Engineer: The target is the dual-action ribosomal maturation protein DarP, from Pseudomonadota: MHKHEESEDSYFVSKSQRKRDMDALQDLGKKLTEYGPARLKKVPMSDNLREALVEMARLTANGARARQLQYIGKLMRSEEIGPIQAALDVIEGKSHAEVARMHRLEKLRERFLEDETMLTEIGNLYPAADLHRMRQLRRNAIKERSENKPPKAYREIFQILREMEEGGVATEHPHHHSEDDGHDHAGPHGE

The starting design is a 64-residue minibinder: SDEIRRQLARARWRKISAEEALSDLESRGGDGDDESRQAVMAVLRSEIQELRAEIRRLERELAQ

Structure prediction before any mutation:
């Protein structure tokens, strides 16, 4: 039987495969609409598709969005799918990497609160670190927890640890950017 | 040599924190497990392998 090439069975398999291919294009097009134009800036695509995605981001009415999604699905038929999928895989990998980093930093913060010797280690590893501020924040975070207060200092410690890791070397302190209002006192460190 | 020691200590810190994060995610299994959680764990495993290699390199440099 010529099922795989010319038979009715071959025709049905091709028809079924064609439907699955069209469904996959529709799904990919829908996925693109979920990212927003800014995240897709470096994804390779035709100008028509990019314009359609920008327009999709502006639409609010369900009927208009549904029609635009159908149009995007049609445009996908003319796109080079491989490069688009590869670019999306990179974006998704960066998103998962950011979540992994958040989990890692949360564990670092917990050790910082549990082990006061980390202040000495930070001073040795990151000479630019503001140890006086970090010690105060550590005390405040412990106090907030014991008093059931909003965890303001606890959250601030996360940001400092994150910035410290991003610098890796002589890391600048977060308040460095507030110097442009002209106040240049010995300020927070003069204690 | 002091910079190498600092790089080594920072790499060890990052590896420990990544290992703890991975262990925490592994222990939270059961209901609600999904592809996103597994993808994040895979990133952490990859990070740990890279850090292990970096630590070995830095240790060799320090031994010279």
């Amino acid at each position: 039987m010529h099922k795989h090439e010319e038979s009715e069975d071959s025709y049905f398999v091709s028809k079924s495969q064609r439907k699955r291919d069209m469904d996959a294009l529709q799904d990919l097009g829908k996925k693109l609409t979920e990212y927003g134009p800014a995240r897709l800036k470096k994804v390779p695509m035709s100008d028509n598709l990019r314009e359609a995605l920008v327009e999709m981001a502006r639409l609010t009415a369900n009927g208009a969005r549904a029609r635009q999604l159908q149009y995007i699905g049609k445009l996908m038929r003319s796109e080079e799918i491989g490069p688009i999928q590869a670019a999306l895989d990179v974006i998704e990998g960066k998103s998962h990497a950011e979540v992994a980093r958040m989990h890692r930093l949360e564990k670092l913060r917990e050790r910082f609160l549990e082990d006061e010797t980390m202040l000495t280690e930070i001073g040795n590893l990151y000479p630019a670190a503001d140890l006086h501020r970090m010690r105060q924040l550590r005390r405040n975070a412990i106090k907030e927890r014991s008093e059931n207060k909003p965890p303001k200092a606890y959250r601030e410690i996360f940001q400092i640890l994150r910035e410290m890791e991003e610098g890796g070397v002589a890391t600048e302190h977060p308040h460095h950017h507030s110097e442009d209002d002209g106040h240049d006192h010995a300020g927070p460190h003069g204690e | 040599s002091d910079e190498i020691r600092r790089q080594l200590a920072r790499a060890r810190w990052r590896k420990i924190s990544a290992e703890e994060a991975l262990s925490d995610l592994e222990s939270r299994g059961g209901d609600g497990d999904d592809e996103s959680r597994q993808a994040v764990m895979a990133v952490l495993r990859s990070e740990i392998q890279e850090l292990r290699a970096e630590i070995r390199r830095l240790e060799r440099e320090l031994a010279q």

Where does it sit?

Analyst: Binder helix 1 runs from target L125 to H103, with W13 against a hydrophobic patch that includes target L108, M118 and I122. Helix 2 covers target H96, A97, V99 and A100. Here, residues numbered above 64 are the target's, and the rest are the binder's. Every structure and binding outcome is a computer prediction, not a measurement.

Engineer: Call the best design so far the template. Would R to F at position 14 hurt how it sticks?

Analyst: No, likely no real effect. R14 sits beside the equally positive target R104, while F14 rests against target E165. Removing that apparent repulsion isn't enough alone, and the template stays.

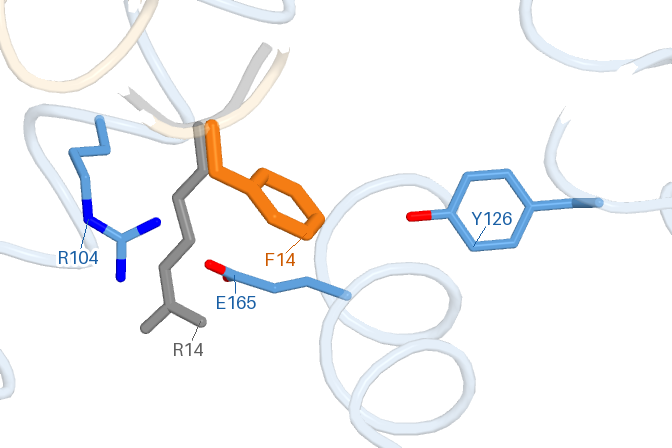
R to F at position 14 with target R104, Y126 and E165; old side chains are gray, new ones orange and target residues blue. In every panel, a dashed line is a polar contact in that particular model; the text goes by what most predictions agree on, which may be fewer bonds.

Engineer: Would a candidate with R to Y at position 6, A to I at 18 and A to E at 39 improve on the template?

Analyst: No, a large predicted setback. In the template, R6 touches target L125, A18 grazes R104 and A39 meets H96. Larger replacements for the alanines might crowd the interface, but the candidate can't be placed reliably, so the cause stays open.

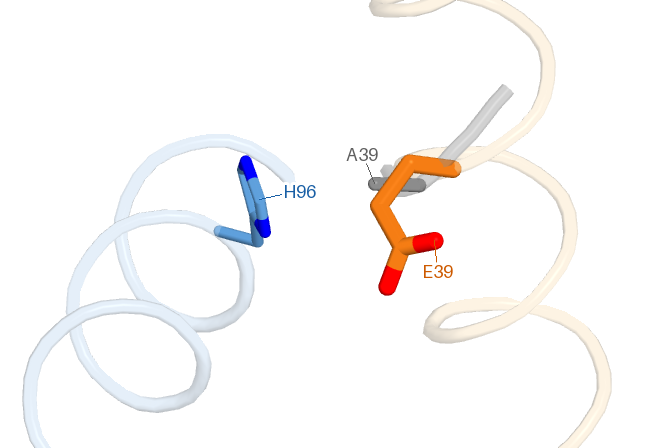
A to E at position 39, laid onto the template's pose, with target H96.

Engineer: Do W to Y at position 13, E to R at 20 and L to Q at 25 favour or disfavour binding?

Analyst: They strongly disfavour predicted binding, leaving no trustworthy pose. Tyrosine may cover less of W13's hydrophobic patch, arginine reverses the charge that pairs E20 with target R111, and glutamine puts a polar group where L25 meets target H103. Any could contribute.

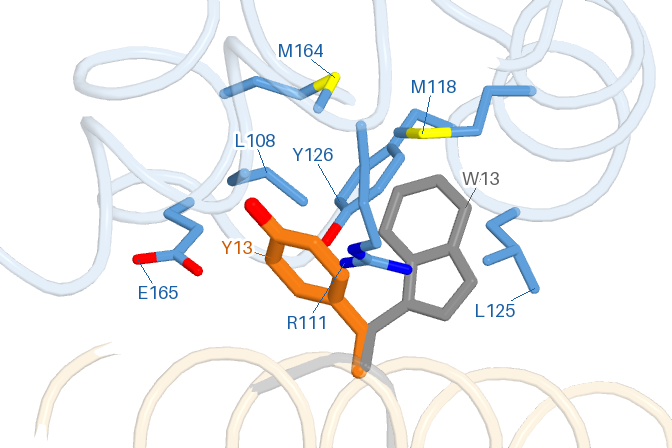
W to Y at position 13, laid onto the template's pose, with target L108, M118 and L125.

Engineer: Explain what R to F at position 14, A to G at 39 and L to D at 51 do.

Analyst: They enhance predicted binding, and this becomes the template. F14 lies against target R104 and E165 without arginine's like charge, G39 nearly loses target H96, and position 51 stays off the interface. Binder S17 shifts its hydrogen bond from target R111 to R104. Since F14 alone makes little difference, the credit goes to the combination.

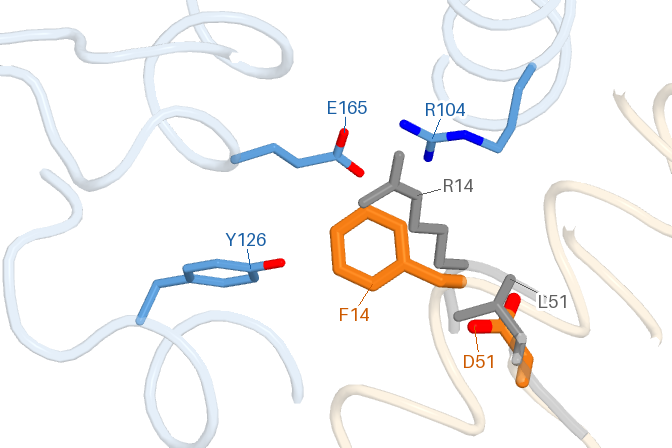
R to F at position 14 and L to D at 51, with target R104, Y126 and E165.

Engineer: Would A to K at position 9, E to K at 35 and L to S at 44 hurt?

Analyst: Yes, they're predicted to hurt badly. A9 and E35 only brush the target, whereas L44 rests on target A100. Losing that nonpolar contact is a plausible cause, though no dependable pose supports it.

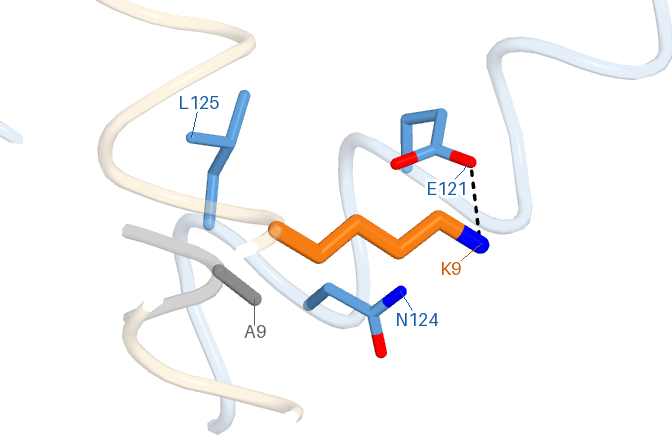
A to K at position 9, with target E121, N124 and L125.

Engineer: Would switching to A to D at position 9, F to L at 14 and S to A at 17 be an improvement?

Analyst: No, a major modelled setback. Where A9 skims target L125, D9 brings a negative charge near target E121. L14 loses most of the ring's contact with R104 and E165. A17 touches R104 and L108 but lacks the hydroxyl that hydrogen-bonds to R104. These costs can't be separated.

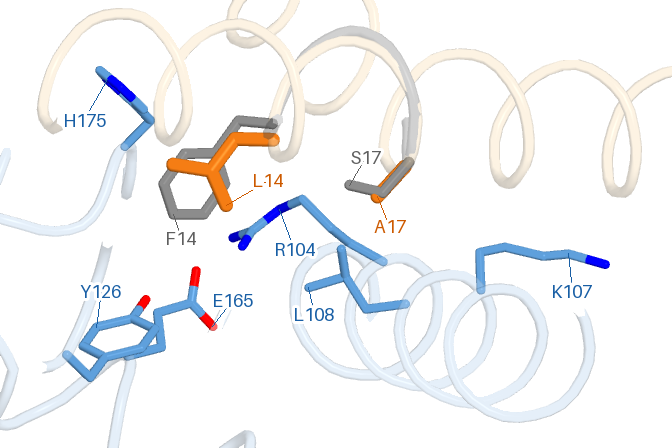
S to A at position 17 and F to L at 14, with target R104, L108 and E165.

Engineer: Comment on whether E to V at position 20 favours binding.

Analyst: It's predicted to favour binding, and the mutation joins the template. E20 by now hardly reaches target K107 and R111, while V20 nestles against both as the pose shifts. Lysine and arginine have long hydrocarbon stems, which probably suit a small nonpolar neighbour.

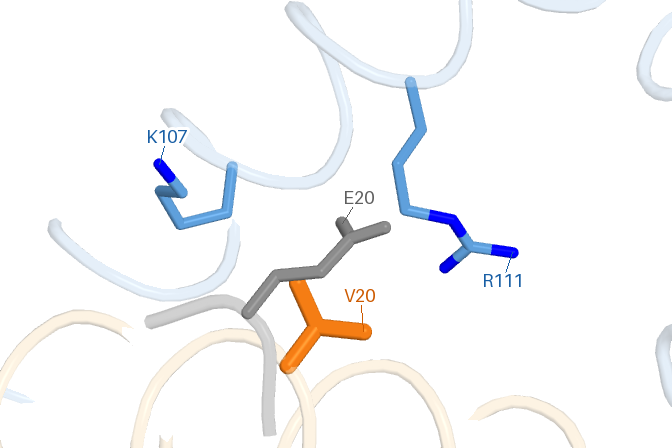
E to V at position 20, with target K107 and R111.

Engineer: What do R to D at position 6, A to N at 9 and E to W at 54 do?

Analyst: They sharply impair computed binding. Positions 6 and 9 make little contact before or after, while W54 newly reaches target H173 and P174. The binder shifts, W13 loses target M164 and its hydrogen bond to E165, and F14 leaves R104. Those losses may outweigh the added contacts.

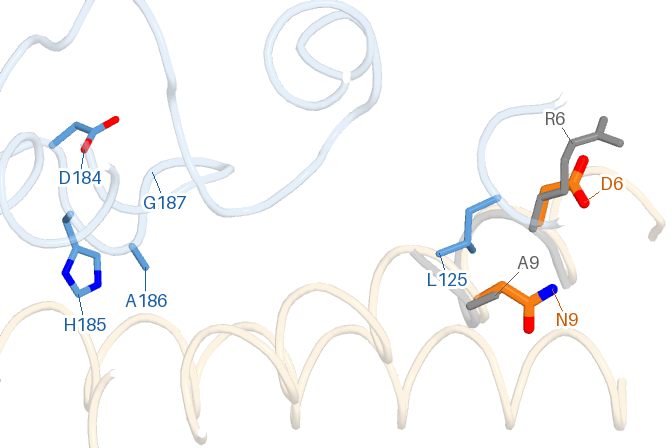
A to N at position 9 and R to D at 6, with target L125, D184 and H185.

Engineer: Would E to R at position 54 hurt?

Analyst: No, little effect is expected. Neither side chain holds a lasting target contact, which may explain why reversing the charge is tolerated. The template stays.

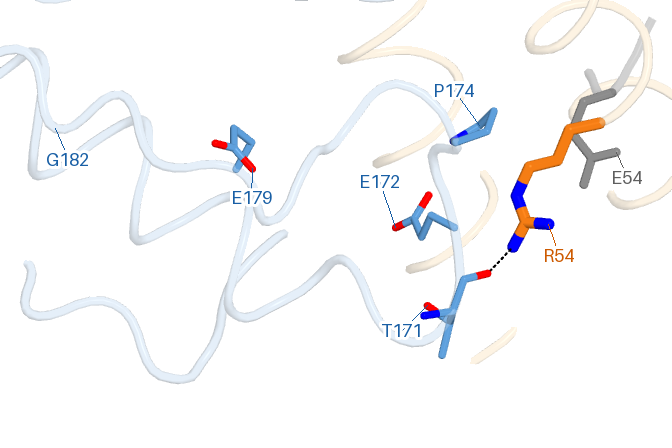
E to R at position 54, with target E172, P174 and E179.

Engineer: Would a candidate with R to I at positions 6 and 10 and V to I at 40 be an upgrade?

Analyst: No, it's a lateral change in the prediction, and isn't kept. Position 10 trades a backbone hydrogen bond with target G168 for nonpolar contact with L125 in a shifted pose. Position 6 stays unengaged, and I40 covers target H96, V99 and A100 as valine does.

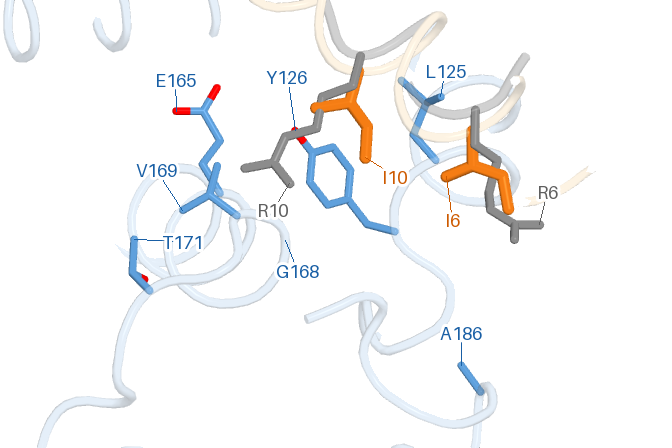
R to I at positions 10 and 6, with target L125, Y126 and G168.

Engineer: Do R to F at position 10, F to M at 14 and E to Q at 50 favour or disfavour binding?

Analyst: Neither, as modelled, so the template stands. F10 exchanges target G168 for L125, Y126 and H173, but M14 only grazes R104 and E165, and binder W13 and S17 lose hydrogen bonds. Position 50 remains out of contact. Gains and losses may cancel.

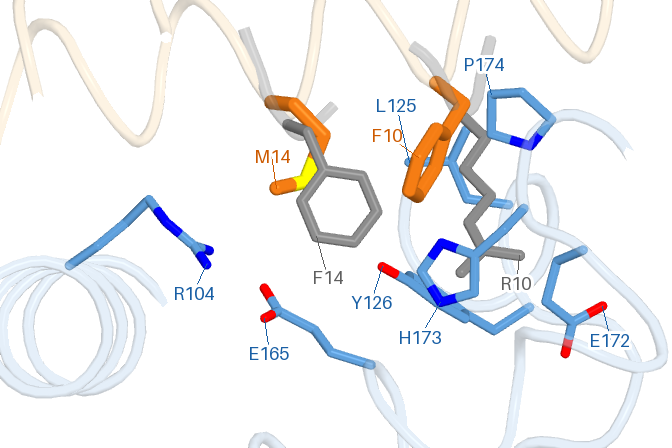
R to F at position 10 and F to M at 14, with target R104, L125, Y126 and E165.

Engineer: Explain the effect of W to L at position 13, E to A at 50 and D to L at 51.

Analyst: Predicted binding is greatly impaired. L13 keeps target L108 and M118 but loses E121, I122, L125, M164 and the hydrogen bond to E165. Positions 50 and 51 have no steady contacts either way, so losing tryptophan's broad ring is the likeliest cause.

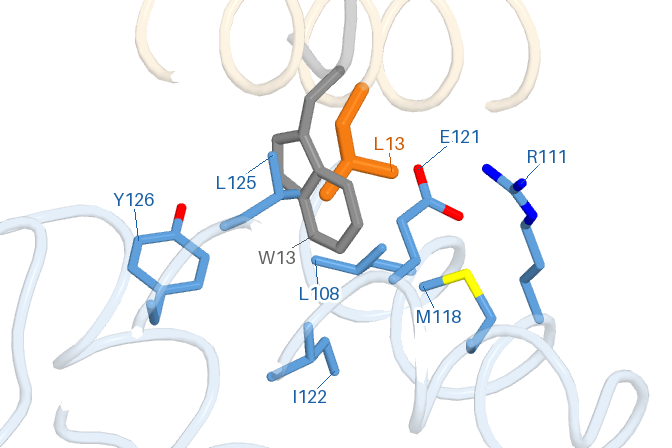
W to L at position 13, with target L108, M118, I122 and L125.

Engineer: Would R to I at position 10, S to E at 36 and V to A at 43 hurt?

Analyst: No, they're predicted to help, actually, and this becomes the template. I10 leaves target G168 for L125 and Y126. E36, like serine, only skims the target, and A43 keeps H96 while releasing A97 and A100. The pose shifts, binder R6 regains L125, and E47 again forms a salt bridge with R104. A smaller residue at 43 may let the helices settle, but no mutation is isolated, and I10 also appears in a neutral candidate.

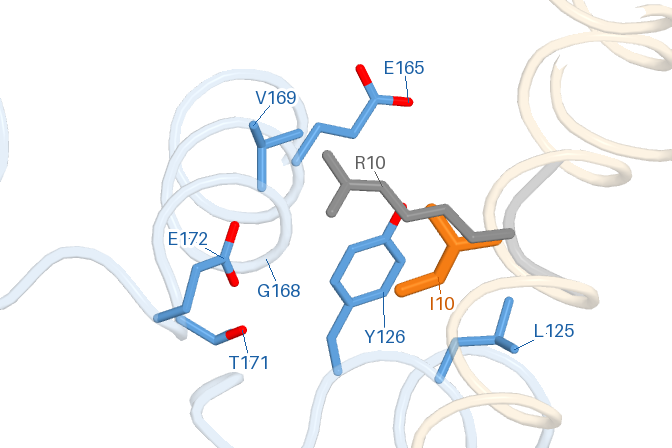
R to I at position 10, with target L125, Y126 and G168.

Engineer: Would E to R at position 54 improve this template?

Analyst: No, the predicted move is sideways, and it isn't kept. R54 reaches target H173 where glutamate has no stable partner, but that contact apparently adds little.

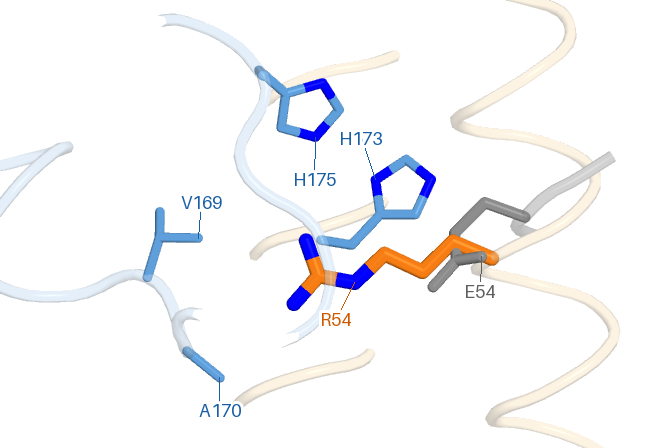
E to R at position 54, with target V169, H173 and H175.

Engineer: Does V to I at position 40 favour or disfavour binding?

Analyst: It's expected to do neither, so valine stays. I40 loses target H96 but keeps V99 and A100, suggesting either branched nonpolar side chain serves.

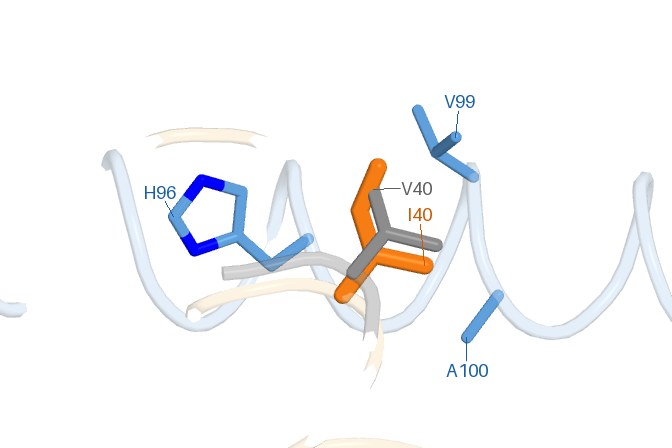
V to I at position 40, with target H96, V99 and A100.

Engineer: Which design is best overall?

Analyst: The template carrying I10, F14, V20, E36, G39, A43 and D51. Its predicted binding is far better than the starting design's, with a confidently modelled interface: SDEIRRQLAIARWFKISAEVALSDLESRGGDGDDEERQGVMAALRSEIQEDRAEIRRLERELAQ

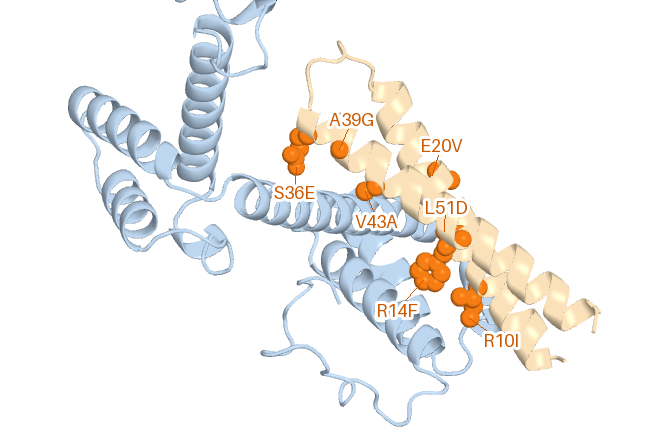
The final complex, with the target pale blue, the binder pale orange and side chains that differ from the start as orange spheres.

Engineer: What does this target want from a binder?

Analyst: The predictions favour tryptophan at binder position 13, spanning the patch around target L108, M118, I122 and L125 and hydrogen-bonding to E165. Around it they favour a nonpolar residue at 10 for L125 and Y126, and phenylalanine at 14 with serine at 17 for R104, though that evidence comes from combinations. Valine at 20, against K107, is the one gain traced to a single mutation.

The best model also pairs binder D24 with target K107 and E47 with R104, and sets A21 and L25 against H103. Helix 2 offers nonpolar side chains to the surface around H96 and A100: branched at 40, small at 43 and leucine at 44.

The predictions argue against shrinking W13 and, less certainly, against an acid at 9 or polar replacements at 25 and 44. Reaching for the target's tail from position 54 brings no predicted benefit.